Reshaping a minibinder against ribonuclease VapC

The target was ribonuclease VapC from Actinomycetes: MIVVDASALVEWMTDAAGRSDDVAVLLARDAHWVATEHLLVEAMSAFRGLWLGGGLDDAQFDELARRLASYELDVWPTRPLLPRIRELAHNATTYDAAYIALAEEVGAPLVTTDAKLAAVPGIRCTILGP

The starting design was a 63-residue minibinder: GNKAEVDELYFAEHKGDLYLVFILRIERPDGRIKFRVDAFEIKDEESLRRALEEVERIVEASQ

Backbone model:
């Protein structure tokens, strides 16, 4: 299994930073995608940002929303992760800490476009990035 | 059963290595659609042939 964050999923789906191919290879490591409860909302927020900025038209945003809804994700509850998120608060954003905590909990690597998360002190998961 | 079809099949480079990326679209009997992503490292003609055979096996197994 792999934990997928919103940055990886959005980049794979939109190629906004030109790294979609790299991310596709990372996502293909395992067919069992594990996610936080907020992954889909965070991804939709990123699509909305691209759309507001002129990077997507209405039809592209509609298609991205339909495809996002179709991906099979193993969504895990956030409540058990809160103590670990709190421990990471000095060194990671709350969203990043949630993905890290989930990857640690399930014993799986985290796929992200921010490979520098591997430098967050005290993490106990592998970080995979382009 | 399910209806499975190749959504995308293309070459990608990642950290200097070549991959065949495969995206499968699986339509369940209830009409819901699932996507699956696989990638195969391609080093030569033989690895390409094996990757294409594996793509066919996965499509068959997903139906």
């Amino acid at each position: 299994m792999i934990v997928v964050d919103a940055s990886a999923l959005v980049e794979w789906m939109t190629d906004a930073a030109g790294r979609s191919d790299d991310v596709a290879v990372l996502l293909a490591r395992d067919a069992h995608w594990v996610a936080t409860e907020h992954l889909l909302v965070e991804a939709m927020s990123a699509f909305r940002g691209l759309w507001l900025g002129g990077g997507l038209d209405d039809a592209q945003f509609d298609e991205l929303a339909r495809r996002l809804a179709s991906y099979e994700l193993d969504v895990w509850p956030t409540r058990p992760l809160l103590p670990r998120i709190r421990e990471l608060a000095h060194n990671a954003t709350t969203y990043d800490a949630a993905y890290i905590a989930l990857a640690e909990e399930v014993g799986a690597p985290l796929v992200t476009t921010d490979a520098k998360l591997a430098a967050v002190p005290g993490i106990r998961c592998t970080i995979l990035g382009p | 059963g399910n209806k499975a079809e190749v959504d995308e099949l293309y070459f990608a480079e990642h950290k200097g290595d070549l991959y065949l990326v495969f995206i499968l679209r699986i339509e369940r009997p209830d009409g819901r659609i699932k996507f699956r992503v696989d990638a195969f490292e391609i080093k030569d003609e033989e690895s390409l042939r094996r990757a294409l055979e594996e793509v066919e096996r996965i499509v068959e197994a997903s139906q």

The site on the target comprised helix residues Trp12, Asp21, Asp22, Ala24, Val25, Leu26, Leu27, Ala28, Arg66, Arg67 and Ser70, strand residue Trp33, and loop residues Tyr71, Glu72 and Gly129. All structures here were computed, so every effect on binding is a prediction rather than a measurement.

Each round made one swap in the parent, meaning the best binder so far. The starting design had no reliable placement on the target, so its residues could not be assigned contacts.

Round one changed phenylalanine 35 to tyrosine, in the binder's third strand. The variant was predicted to be about as able to bind as the parent, which stayed. Adding a hydroxyl to the ring left the placement uncertain.

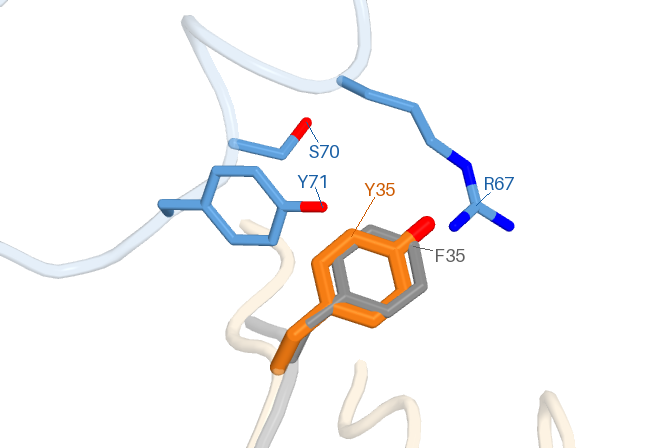
Phenylalanine 35 to tyrosine, with the old side chain gray, the new one orange, and target Arg67, Ser70 and Tyr71 blue. Only one of the repeated predictions is pictured each time, with dashes for its possible hydrogen bonds; the text counts only contacts that most of the models share.

Round two swapped the neighboring lysine 34 to valine. In the model the change seemed to do little, and it was not kept. Valine generally suits strands, but the binder still found no dependable position.

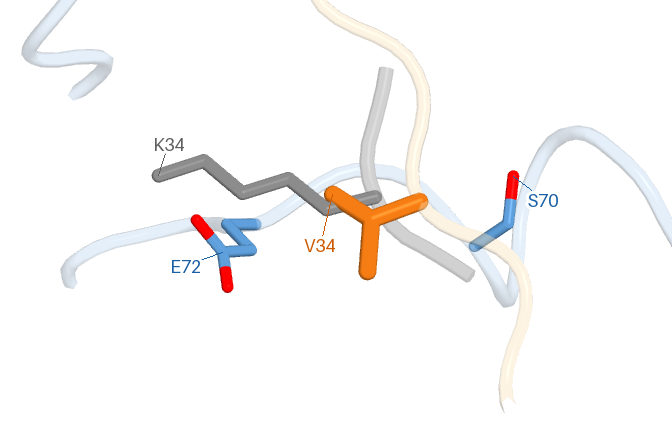
Lysine 34 to valine, with target Ser70 and Glu72.

Round three took valine 37 to tryptophan, farther along that strand. The interface was predicted to bind worse, and the swap was dropped. The large ring may have been hard to accommodate, though no trustworthy contacts were available to show it.

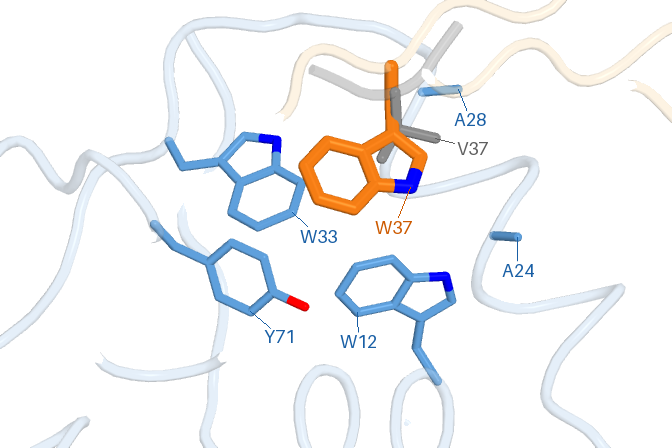
Valine 37 to tryptophan, with target Trp12, Ala24, Ala28, Trp33 and Tyr71.

Round four changed alanine 12 to arginine, in the binder's first strand. With this swap the modeled complex weakened, so the parent remained. A methyl group had become a long, charged chain, but the uncertain placement left the cause open.

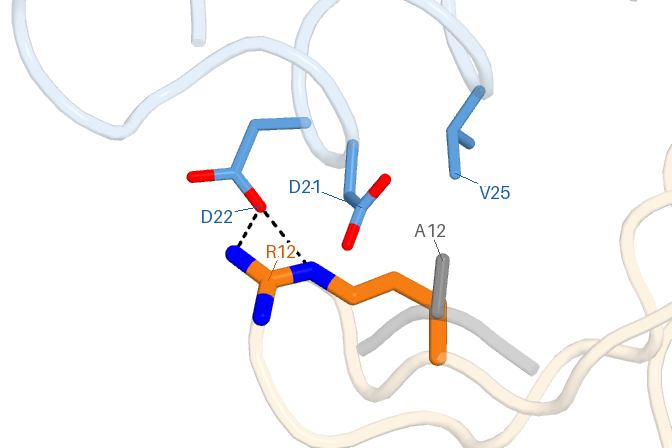
Alanine 12 to arginine, with target Asp21, Asp22 and Val25.

Round five swapped lysine 15 to threonine, in a binder loop. The variant was expected to bind about as well as before and was set aside. Removing this charge did not settle the binder on the target.

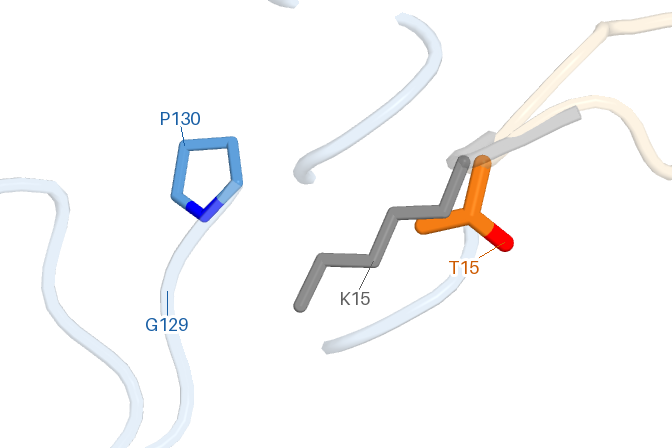
Lysine 15 to threonine, with target Gly129 and Pro130.

Round six changed isoleucine 33 to serine, in the third strand. This seemed to make little difference to predicted binding, and isoleucine stayed. The small polar side chain left the docking unresolved.

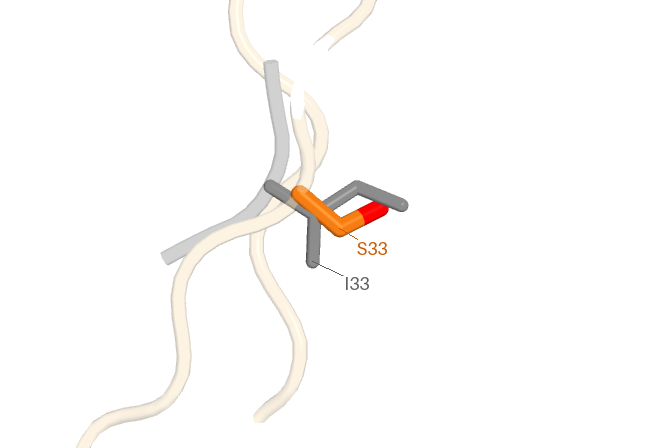
Isoleucine 33 to serine, with no target residue near enough to draw.

Round seven swapped phenylalanine 35 to arginine, again at a position with no assignable contacts. The interface was predicted to bind far better, and this variant became the parent. The binder now had a credible placement. Its Arg35 lay against target Arg67, Ser70 and Tyr71, and hydrogen-bonded to Ser70 both backbone to backbone and through a further bond. Sitting near the positive Arg67 would ordinarily be unfavorable, but binder Asp7 and Glu8 formed salt bridges with that residue and may have offset the repulsion. Arginine's long stem and flat, hydrogen-bonding tip plausibly offered a fit that neither aromatic ring could.

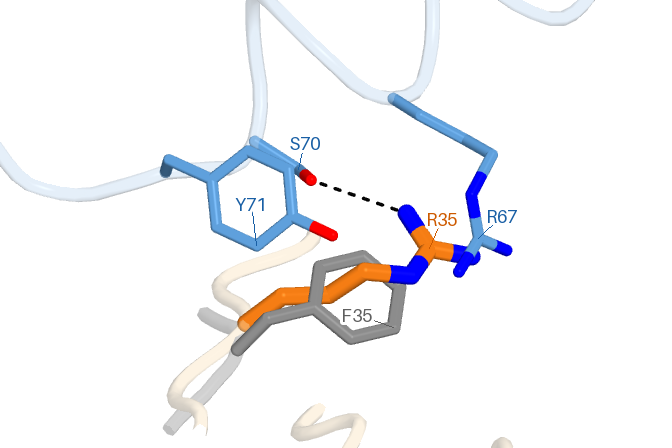
Phenylalanine 35 to arginine, with target Arg67, Ser70 and Tyr71.

Round eight changed valine 37 to threonine. The valine had rested on target Trp12, Ala28 and Trp33. The predicted complex weakened greatly, and the swap was rejected. Threonine touched the same residues and has nearly the same shape, which pointed to chemistry as the cause. Burying a hydroxyl in this greasy patch probably meant giving up water without gaining a hydrogen-bond partner.

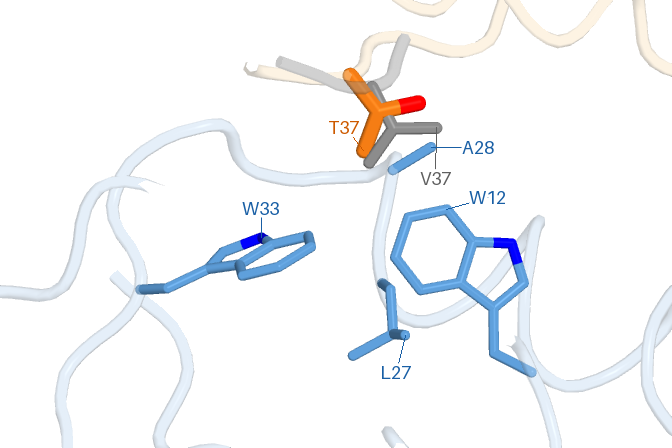
Valine 37 to threonine, with target Trp12, Leu27, Ala28 and Trp33.

Round nine swapped alanine 12 to glutamate. The alanine had sat against target Asp21. The variant was predicted to be far less able to bind and was discarded. The binder lost its reliable placement. Repulsion from Asp21 was possible, but the positive arginine had also fared poorly here, making size the likelier shared problem.

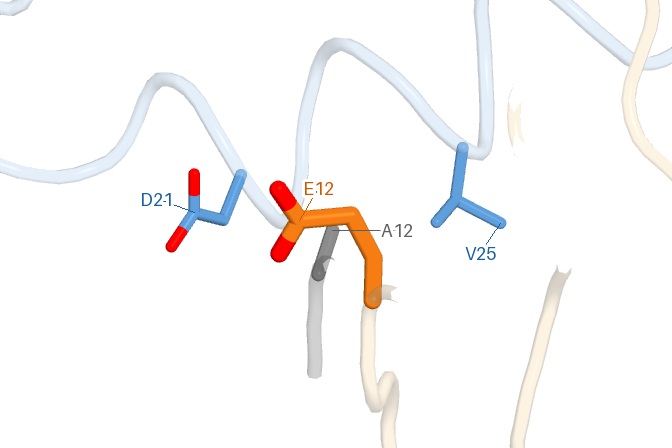
Alanine 12 to glutamate, with target Asp21 and Val25.

Round ten changed arginine 35 to lysine. The arginine had touched target Arg67, Ser70 and Tyr71 and hydrogen-bonded to Ser70. The change seemed to hurt predicted binding badly, so arginine stayed. Lysine kept the packing on Ser70 and Tyr71 and made backbone hydrogen bonds with Ser70 and Glu72. However, it lost the Arg67 contact and the further bond to Ser70, while binder Asp7 and Glu8 lost their salt bridges to Arg67. Positive charge alone apparently could not replace arginine's broad guanidinium group.

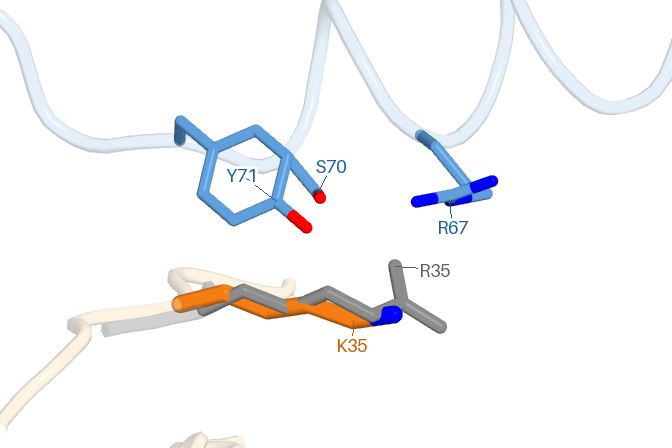
Arginine 35 to lysine, with target Arg67, Ser70 and Tyr71.

Round eleven took valine 37 to methionine, at the contact with target Trp12, Ala28 and Trp33. The modeled interface bound much as before, and the parent was retained. Methionine additionally reached target Ala24 and Leu27. The cost of ordering its flexible chain may have canceled the benefit of that extra packing.

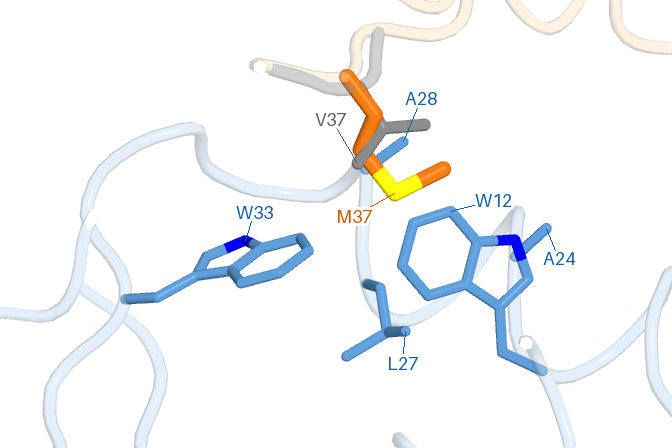
Valine 37 to methionine, with target Trp12, Ala24, Leu27, Ala28 and Trp33.

Round twelve tried lysine 34 to valine on the current parent, where the lysine lay against target Glu72 and formed a salt bridge with it. The predicted complex strengthened, and the swap was carried forward. Valine still touched Glu72, and binder Arg36 took over the salt bridge. Valine may have steadied the strand while freeing Glu72 for that partner. The same swap had been neutral in round two, which suggested that it could help only once the binder was seated.

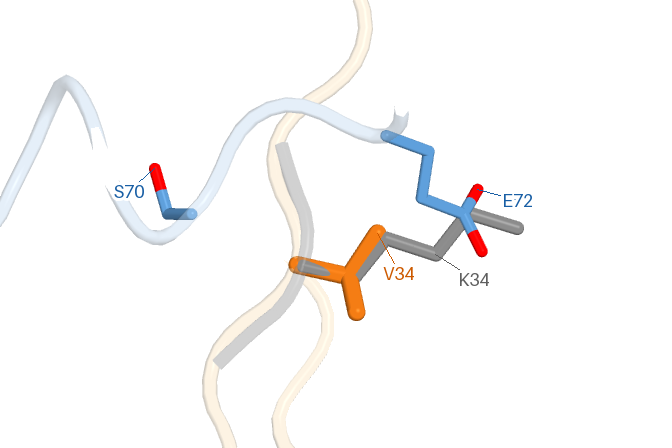
Lysine 34 to valine, with target Ser70 and Glu72.

Round thirteen changed valine 37 to leucine, where the valine still met target Trp12, Ala28 and Trp33. The variant was predicted to be better able to bind and became the parent. Leucine added target Ala24 and Leu27, just as methionine had on the earlier parent, so contacts alone did not separate the two. Its branched, less flexible chain probably filled the patch at lower cost, without threonine's polarity or tryptophan's bulk.

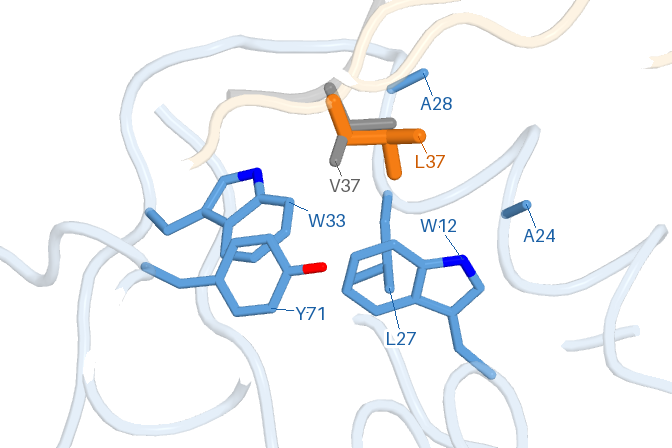
Valine 37 to leucine, with target Trp12, Ala24, Leu27, Ala28, Trp33 and Tyr71.

Round fourteen swapped arginine 35 to glutamate. The arginine had lain on target Ser70 and Tyr71, hydrogen-bonded to the former and close to the like-charged Arg67. The change seemed to do great harm in the model and was dropped. Glutamate made salt bridges with target Arg66 and Arg67 and kept the backbone bond to Ser70, but lost the further one. Elsewhere, binder Asp7 lost its bridge to Arg67, binder Arg36 lost its bridge to Glu72, and binder Arg25 came near the like-charged Arg66. An attractive local pairing apparently came at the expense of the wider network.

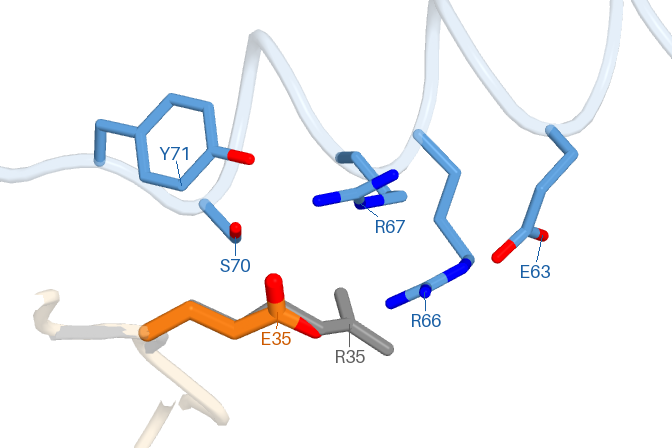
Arginine 35 to glutamate, with target Glu63, Arg66, Arg67, Ser70 and Tyr71.

Round fifteen changed alanine 12 to tyrosine, at the contact with target Asp21. The interface was predicted to bind far worse, and alanine stayed. The binder again had no dependable position. Positive, negative and aromatic replacements had all fared poorly, suggesting too little room here for a large side chain.

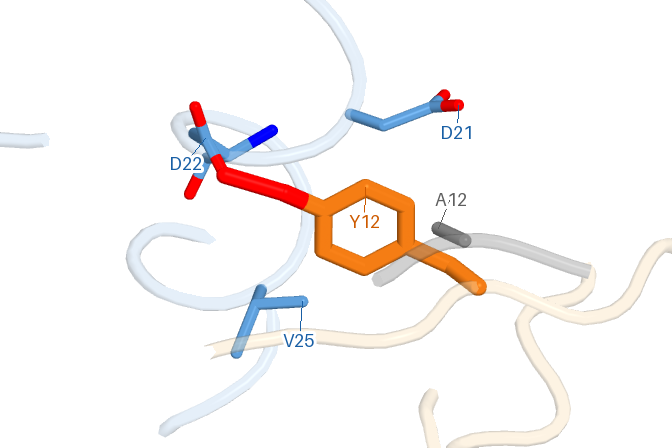
Alanine 12 to tyrosine, with target Asp21, Asp22 and Val25.

Round sixteen swapped isoleucine 33 to methionine. The isoleucine had only grazed target Ser70. The computed complex weakened sharply, and the swap was not kept. Methionine also just brushed Ser70, so the local contact did not explain the result. Binder Arg32 replaced Arg36 as the salt-bridge partner of target Glu72, binder Arg36 touched target Ala31, and binder Arg35 left target Arg67. The strand may have shifted, although serine had been neutral here before the binder was seated.

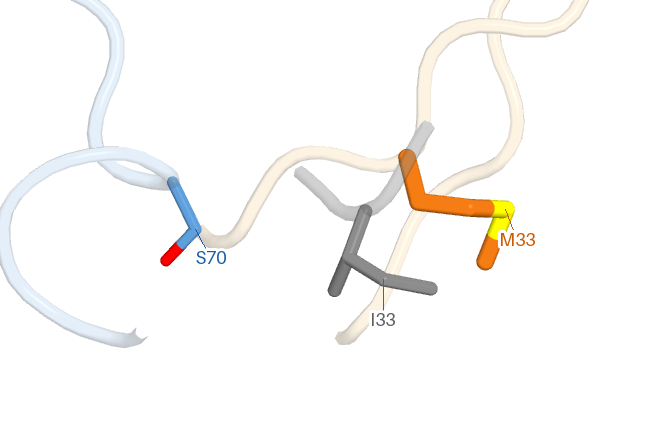
Isoleucine 33 to methionine, with target Ser70.

Round seventeen changed isoleucine 23 to valine, in the binder's second strand, where the isoleucine rested on target Trp12. The variant was expected to be about as able to bind, and the parent stood. Valine kept the contact, so the extra carbon probably contributed little.

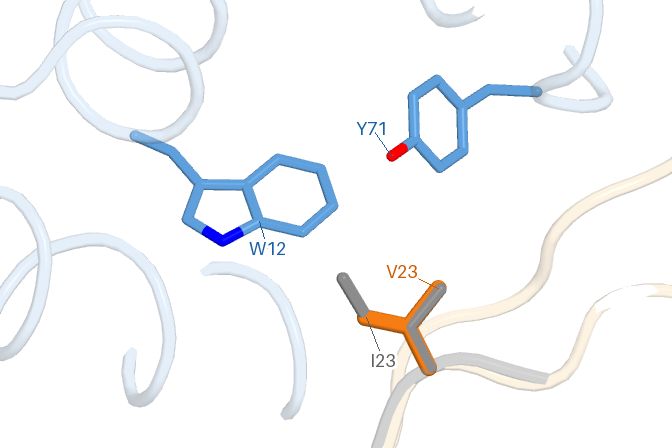
Isoleucine 23 to valine, with target Trp12 and Tyr71.

The best design carried lysine 34 to valine, phenylalanine 35 to arginine and valine 37 to leucine. It had a confidently modeled interface and was predicted to bind far better than the start.

Its sequence was: GNKAEVDELYFAEHKGDLYLVFILRIERPDGRIVRRLDAFEIKDEESLRRALEEVERIVEASQ

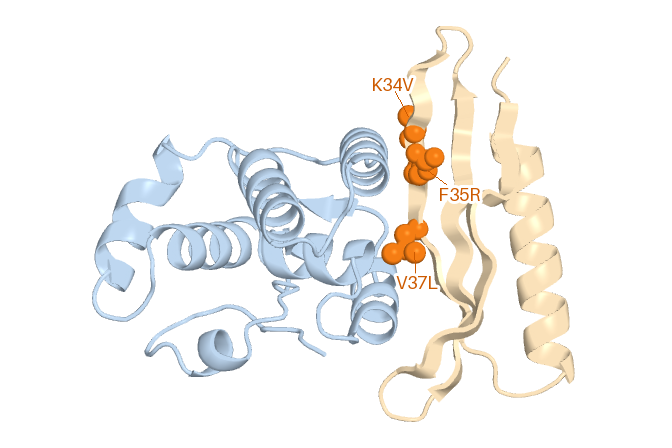
The final complex, with the target pale blue, the binder pale orange and the side chains that differ from the start as orange spheres.

For this target, the predictions favored an interface carried by the binder's third strand. They favored arginine at position 35, against target Arg67, Ser70 and Tyr71, and a medium-sized nonpolar side chain at 37, best of all leucine, in the patch formed by target Trp12, Ala24, Leu27, Ala28 and Trp33. Valine was preferred at 34, with binder Arg36 pairing with target Glu72. Position 12 did best as a small alanine, and either isoleucine or valine served at 23. Several untested binder residues completed the modeled interface: Asp7 and Glu8 paired with target Arg67, His14 hydrogen-bonded to target Asp22 and touched Val25 and Leu26, and Tyr19 rested on target Val25.

The predictions argued against large side chains at binder position 12, polar or very bulky ones at 37, methionine at 33, and replacing Arg35 on the basis of charge alone.